Engineer: The target is a DUF29 domain-containing protein from the Terrabacteria group, possibly just one domain of it. Its sequence is: MSQWKDLAMTSHYQTAIAIKNELASNHIESAQSGIEELIEALSRADKRALKSQITRLIMHIIKWKTQPEKRTPSWVYSIESARMEIQDLLADEPSLKSYLETLPDELFAKAKKLAEAEMNVKSDIANITEVELFEMEYKL

The starting nanobody, numbered sequentially, is: QVQLVESGGGLVQAGGSLRLSCAASGFIFSPSPTYWYRQAPGKEREWVAAIYSRNGRTEYADSVKGRFTISRDNAKNTVYLQMNSLKPEDTAVYYCYVFDDGEYWGQGTQVTVSA

Predicted structure:
């Protein structure tokens, strides 16, 4: 039923509880539909979370490189926390690794626009390398 | 569209406690990190606490470690900040923050700690 899709988009936890209740009531076909919608919602949430953290990472690296005089501990935290969240997502869902391979290139233009809007200046940066994204240390 | 609403702020005596809530619409907290920031008058917004993705790992600024606890209720799609042993230095507007296709901030909730 389409109500599974709405519930799964609202709360993964409540969807799981509702599936459990349908199984307890011996409503097997309904429970199966609910599980399928929950699986899809979890997959979409994981991919969205990964995209968001890559975008945040690129955005802060652009800010770091464009405005060195405005660097703060908060920007170091933003870069480090984005990297840690990406690692956590990949550890929890290893299938995201192949999805990650193209994301930085796909998200660069968007992340640059976000950084420029926040900084209220244009940035000369044309790309961000994999080393800059995942290996370089950003220290004050 | 993502919308964050903080609540639970107020006036409290030093040594007291408050619990802040951040409710979301258009966003599910559990697969993404959520952050609390604060901004005291005349100061820059500073990070306070974070709760990360599904593993629920938490982090705190040194100034609040041992006194503040961030938590998430997946059933209610809500993030909390339990603030204990409050000090006048904790006086600030507290903001809930997520990054999801852009930065999203709540409107903030005022916490005032009197001596």
């Amino acid at each position: 039923m389409s109500q599974w899709k709405d519930l799964a988009m609202t709360s993964h936890y409540q969807t799981a509880i509702a599936i459990k209740n349908e199984l307890a009531s011996n409503h097997i076909e309904s429970a199966q539909s609910g599980i399928e919608e929950l699986i899809e919602a979890l997959s979409r949430a994981d991919k969205r979370a990964l995209k968001s953290q890559i975008t945040r990472l690129i955005m802060h690296i652009i800010k770091w490189k464009t405005q060195p005089e405005k660097r703060t501990p908060s920007w170091v935290y933003s870069i480090e926390s984005a990297r840690m969240e990406i690692q956590d997502l990949l550890a929890d869902e290893p299938s995201l690794k192949s999805y990650l391979e193209t994301l930085p290139d796909e998200l660069f233009a968007k992340a640059k626009k976000l950084a420029e809007a926040e900084m209220n200046v244009k940035s000369d940066i044309a790309n961000i390398t994999e080393v800059e994204l995942f290996e370089m240390e950003y220290k004050l | 569209q993502v919308q964050l609403v903080e609540s639970g702020g107020g006036l409290v005596q030093a040594g007291g406690s408050l619990r802040l809530s951040c409710a979301a619409s258009g966003f599910i907290f559990s697969p993404s990190p959520t952050y609390w920031y604060r901004q005291a008058p005349g100061k820059e917004r500073e990070w306070v606490a974070a709760i990360y993705s599904r593993n629920g790992r938490t982090e705190y600024a040194d100034s609040v470690k041992g006194r503040f606890t961030i938590s998430r209720d997946n059933a209610k799609n809500t993030v909390y900040l339990q603030m204990n042993s409050l000090k006048p230095e904790d006086t600030a507007v507290y903001y809930c923050y997520v990054f999801d296709d852009g930065e999203y901030w709540g409107q903030g909730t005022q916490v005032t700690v009197s001596a």

Where does it sit?

Analyst: On a largely helical surface that mixes charged, polar and nonpolar side chains. Every structure and binding effect here is computed, with nothing measured.

Engineer: Call the best design so far the parent. In its CDR3, Asp101 forms a salt bridge with target Lys110, while Glu103 rests on target Met59 near the like-charged Glu118. Does D101E+E103W attach better?

Analyst: No, it is predicted to attach far less well. No reliable pose emerges to explain why, and neither substitution can be singled out.

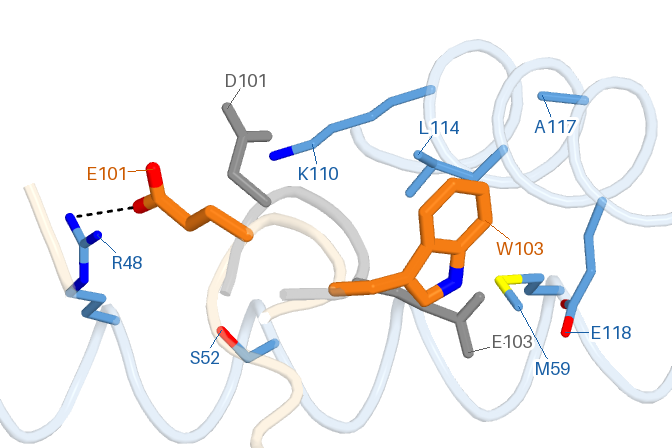
D101E+E103W near target Met59, Lys110 and Glu118, with old side chains gray, new ones orange and target residues blue. Each close-up shows one of several predicted models, with close polar atoms joined by dashes; the text follows the consensus of the predictions, so the two can differ.

Engineer: Ser32 in CDR1 grazes target Ala49 and Glu85. What does S32I do to the complex?

Analyst: It strengthens it in the prediction, making this the parent. Ile32 has no lasting target contact and a few contacts elsewhere disappear, so the interface doesn't explain the gain.

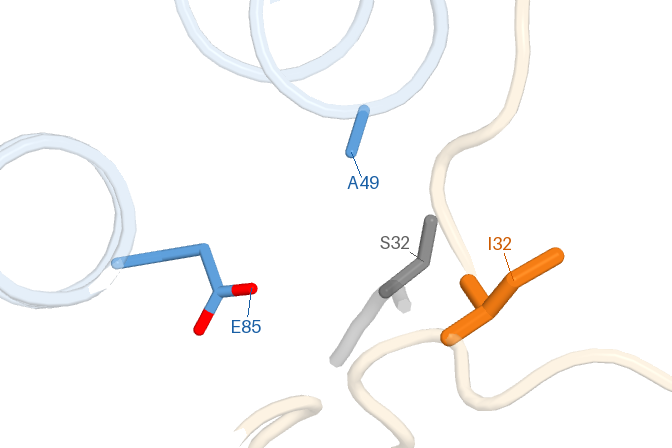
S32I beside target Ala49 and Glu85.

Engineer: Arg57 in CDR2 lies against target Met84 and pairs with Asp88. Phe99 in CDR3 covers target Ser52, Thr55, Arg56 and Met59. Does R57I+F99D affect binding?

Analyst: It seems to: predicted binding weakens greatly. The pose changes, with Ile57 against target Tyr77 and Asp99 paired with target Lys110. Losing either the original salt bridge or the aromatic packing could be responsible.

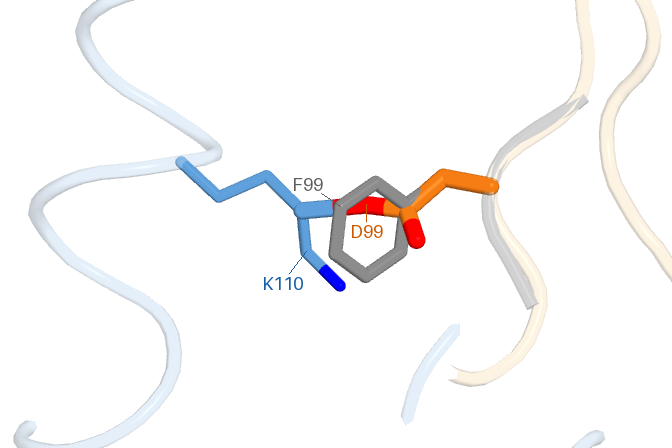
F99D near target Lys110, with the old binder laid onto the new pose.

Engineer: Tyr35 in CDR1 hydrogen-bonds to target Arg56 and leans on both it and Tyr77. Does Y35M bind less or more avidly?

Analyst: Less avidly, as modelled. Met35 retains only the packing against Arg56. Although binder Tyr97 picks up a hydrogen bond to that arginine, position 35 probably needs its own polar group.

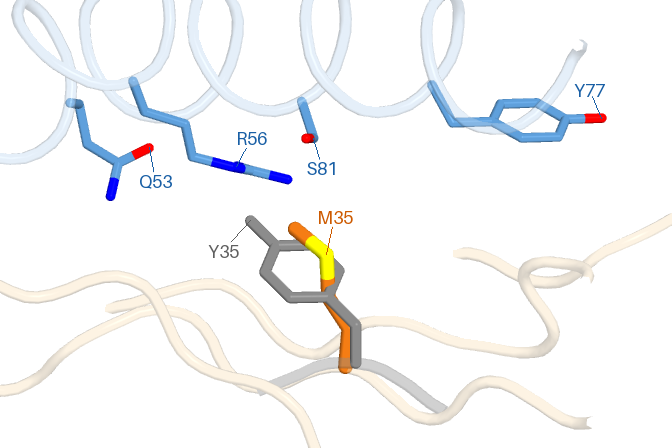
Y35M among target Gln53, Arg56, Tyr77 and Ser81.

Engineer: Phe29 in CDR1 has no persistent target contact, and Ser53 in CDR2 hydrogen-bonds to target Glu85. Can F29L+S53A out-bind the parent?

Analyst: No, it is predicted to fall short. Leu29 also stays clear, and Ala53 only brushes Glu85. The missing hydroxyl is a plausible cause, though this pair doesn't isolate it.

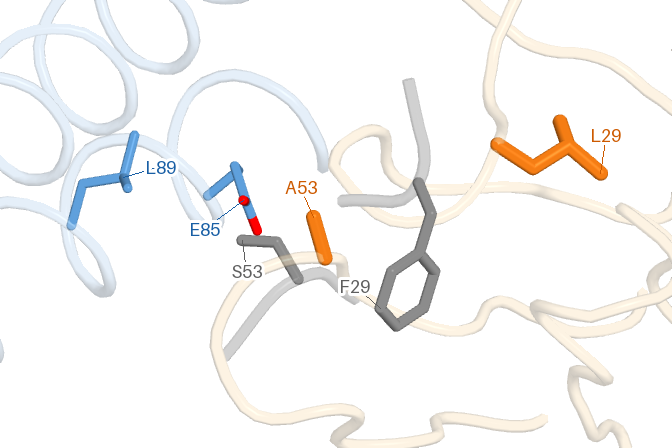
F29L+S53A, with target Glu85 and Leu89.

Engineer: Pro33 in CDR1 sits against target Glu85, Ser53's partner. Does the binder attach better after P33D+S53R?

Analyst: No, it is expected to attach less well. Asp33 hydrogen-bonds to target Gln53, and Arg53 meets target Ala49. Contacts shift elsewhere too, and binder Asp101 loses its salt bridge. Either substitution might be unsettling the fit.

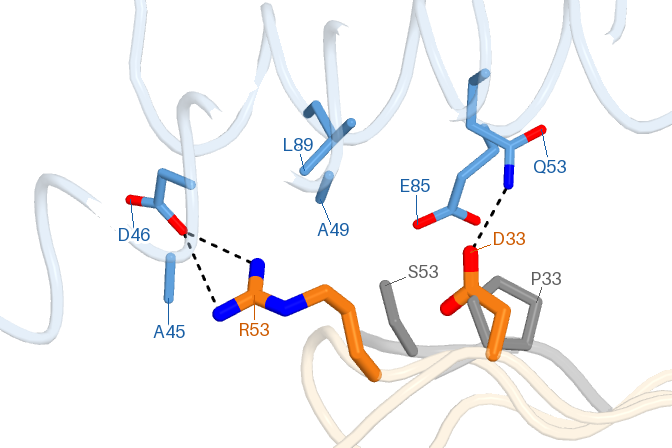
P33D+S53R near target Ala49, Gln53 and Glu85.

Engineer: Neither Phe29 nor Pro31 in CDR1 touches the target consistently in this parent. What does F29L+P31T do?

Analyst: It strengthens the modelled complex and becomes the parent. Leu29 stays clear, while Thr31 skims target Ala45, Ala49 and Glu85. Binder Tyr35 and Tyr52 gain hydrogen bonds to target Ser81, and binder Arg54 settles against target Asp88, suggesting an indirect improvement in how the loops sit.

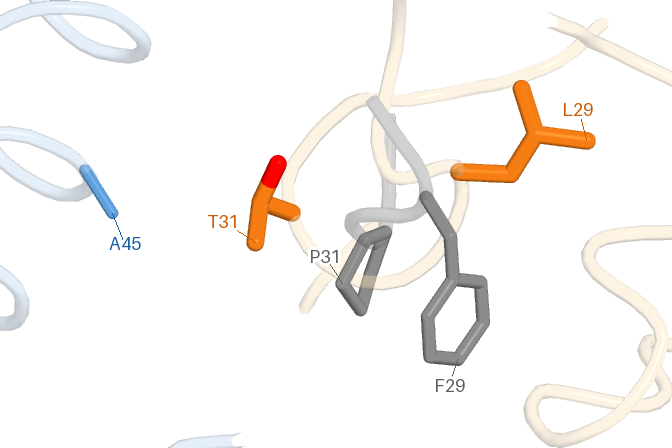
F29L+P31T, with target Ala45.

Engineer: Phe99 still spans target Ser52, Thr55, Arg56 and Met59. Does F99T alone affect binding?

Analyst: Apparently so: computed binding weakens sharply, leaving no trustworthy pose. Threonine is probably too small to replace the ring over that patch, which also fits the earlier variant with aspartate here.

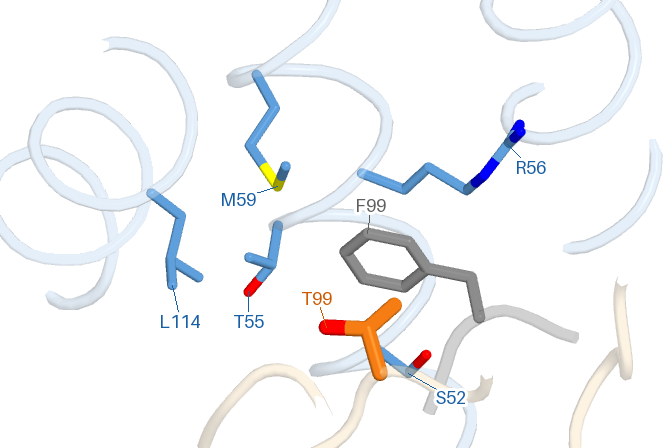
F99T beside target Ser52, Thr55, Arg56 and Met59.

Engineer: Tyr35 now hydrogen-bonds to target Arg56 and Ser81, and packs against both and Tyr77. Is Y35E less or more avid?

Analyst: About equally avid in the prediction, so the parent stays. Glu35 forms a salt bridge with Arg56 and keeps the bond to Ser81, though two hydrogen bonds elsewhere go. Unlike methionine, it has polar oxygens, which may compensate for the ring.

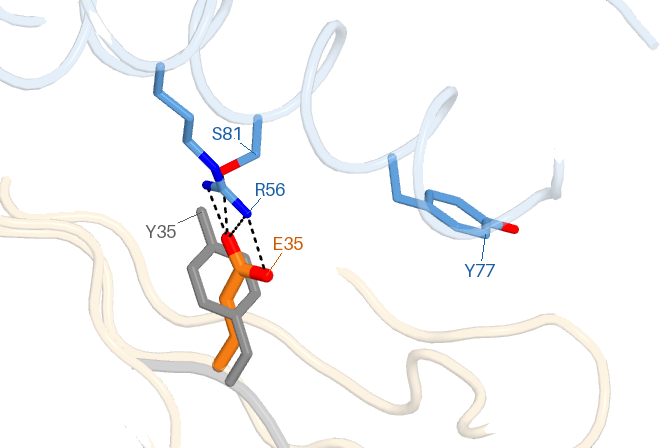
Y35E among target Arg56, Tyr77 and Ser81.

Engineer: Arg57 still contacts target Met84 and Asp88. Can R57S out-bind the parent?

Analyst: No, its predicted binding falls short. Ser57 hardly reaches Asp88, and binder Tyr52 and Arg54 each lose a contact. Serine seemingly lacks the length and charge to do arginine's job.

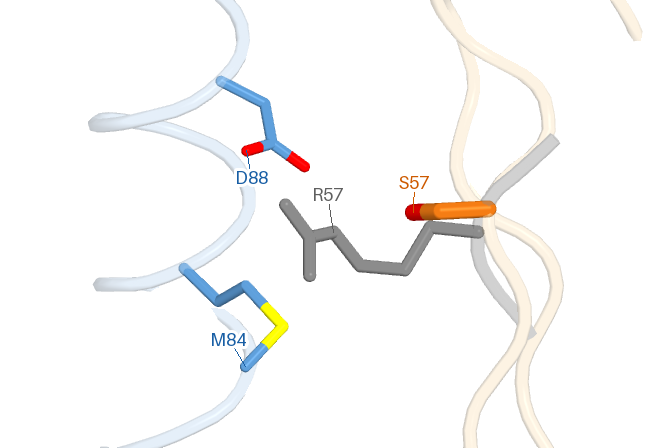
R57S beside target Met84 and Asp88.

Engineer: Thr31 only skims target Ala45, Ala49 and Glu85. Does the reversion T31P attach better?

Analyst: No, it is modelled to attach much less well. Pro31 rests on Ala45, but both tyrosine bonds to target Ser81 vanish, along with Arg54's packing against target Asp88. Since Leu29 remains, this points to Thr31 as the source of the earlier gain, perhaps because proline constrains the loop unfavorably.

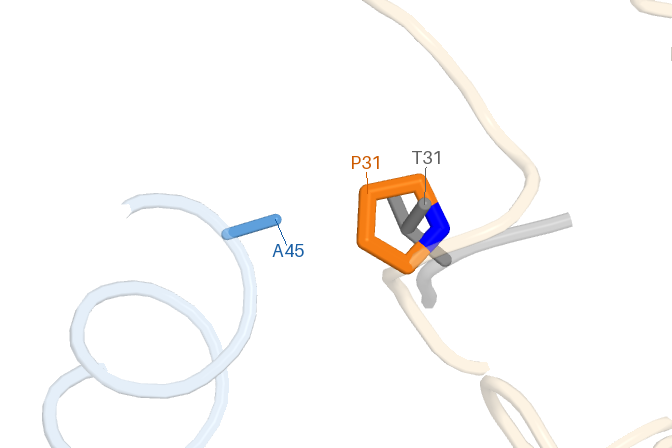
T31P next to target Ala45.

Engineer: Asp101 pairs with target Lys110, and its backbone hydrogen-bonds to target Ser52. What does D101H do to the complex's strength?

Analyst: Nothing notable is predicted, and the parent is kept. His101 retains the Ser52 bond, hydrogen-bonds to target Lys110 and the Arg48 backbone, and packs against Arg48, Lys51 and Ser52. These contacts may offset the lost salt bridge.

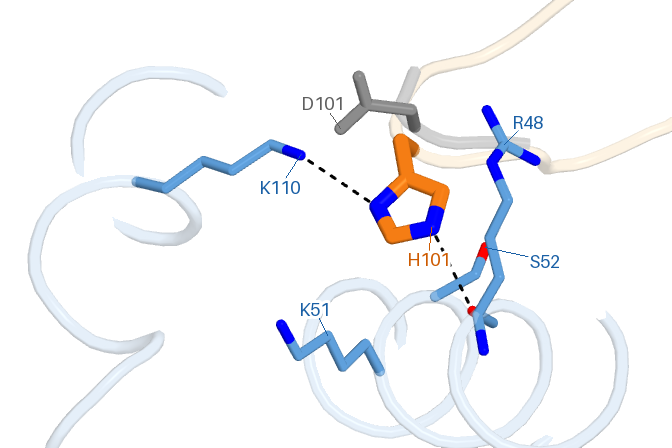
D101H among target Arg48, Lys51, Ser52 and Lys110.

Engineer: Ser53 hydrogen-bonds to target Glu85 through both backbone and side chain. Does S53R by itself affect binding?

Analyst: It seems to: predicted binding weakens. Arg53 gains a salt bridge with target Asp46 and packs against Ala49, Glu85 and Leu89. However, its hydrogen bonds to Glu85 go, as do both tyrosine bonds to target Ser81. Together with the alanine variant, this suggests a small hydrogen-bonding side chain fits best.

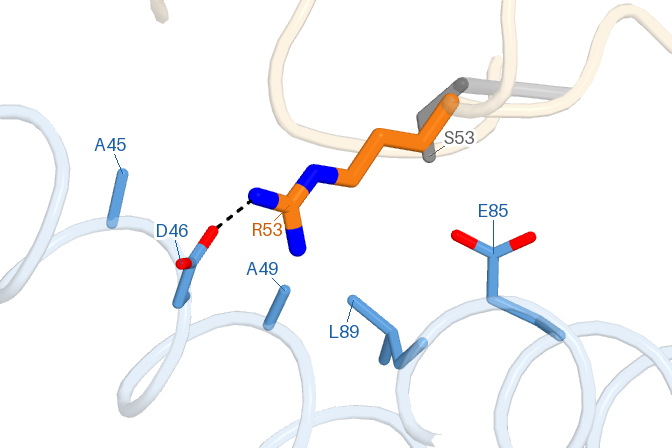
S53R among target Asp46, Ala49, Glu85 and Leu89.

Engineer: Arg54 in CDR2 forms salt bridges with target Asp46 and Asp92, and lies along Asp88, Leu89 and Asp92. Does R54L bind less or more avidly?

Analyst: Far less avidly, by prediction. Leu54 preserves the packing but neither salt bridge, and binder Tyr52 and Ser53 also lose contacts. This acidic pocket probably needs a positive charge.

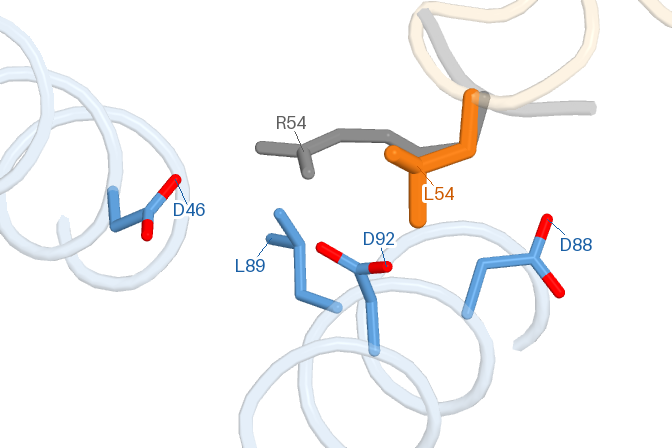
R54L among target Asp46, Asp88, Leu89 and Asp92.

Engineer: Arg57 combines packing against target Met84 with a salt bridge to Asp88. Can R57M out-bind the parent?

Analyst: No, it falls short in the prediction. Met57 keeps the Met84 contact but loses the salt bridge, and neighboring CDR2 residues lose contacts too. Length alone appears insufficient without the charge.

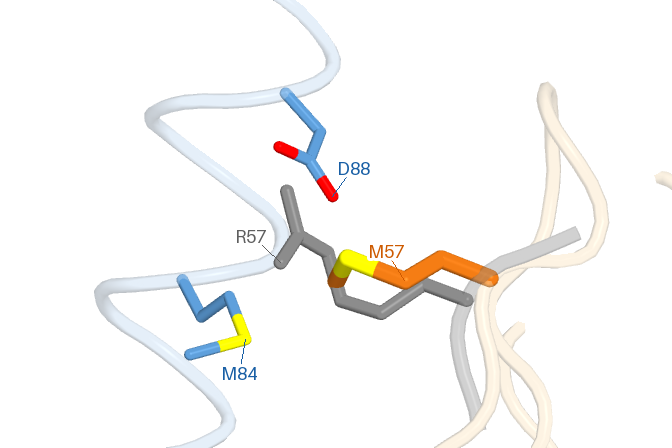
R57M beside target Met84 and Asp88.

Engineer: Which design is best overall?

Analyst: The one carrying F29L+P31T+S32I, predicted to bind far better than the start, with a confidently modelled interface. Its sequence is: QVQLVESGGGLVQAGGSLRLSCAASGFILSTIPTYWYRQAPGKEREWVAAIYSRNGRTEYADSVKGRFTISRDNAKNTVYLQMNSLKPEDTAVYYCYVFDDGEYWGQGTQVTVSA

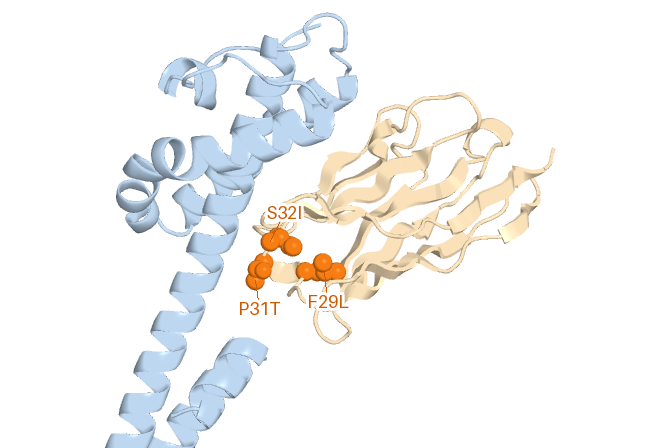
The final complex, target pale blue and binder pale orange, with side chains that differ from the start as orange spheres.

Engineer: What does this target want from a binder?

Analyst: The predictions favor positive charge at binder positions 54 and 57, facing target Asp46, Asp92 and Asp88, and a large hydrophobic ring at 99 over the patch around target Met59. They favor serine at 53 for target Glu85, and a hydrogen-bonding side chain at 35, tyrosine or glutamate, for target Arg56 and Ser81. Binder Tyr52 also bonds to Ser81 in the best design, while position 101 accepts aspartate or histidine beside target Lys110.

In CDR1 they favor Thr31 and Ile32, despite little direct contact. They argue against proline at 31, methionine at 35, arginine at 53, shrinking Phe99, or making Arg54 or Arg57 neutral.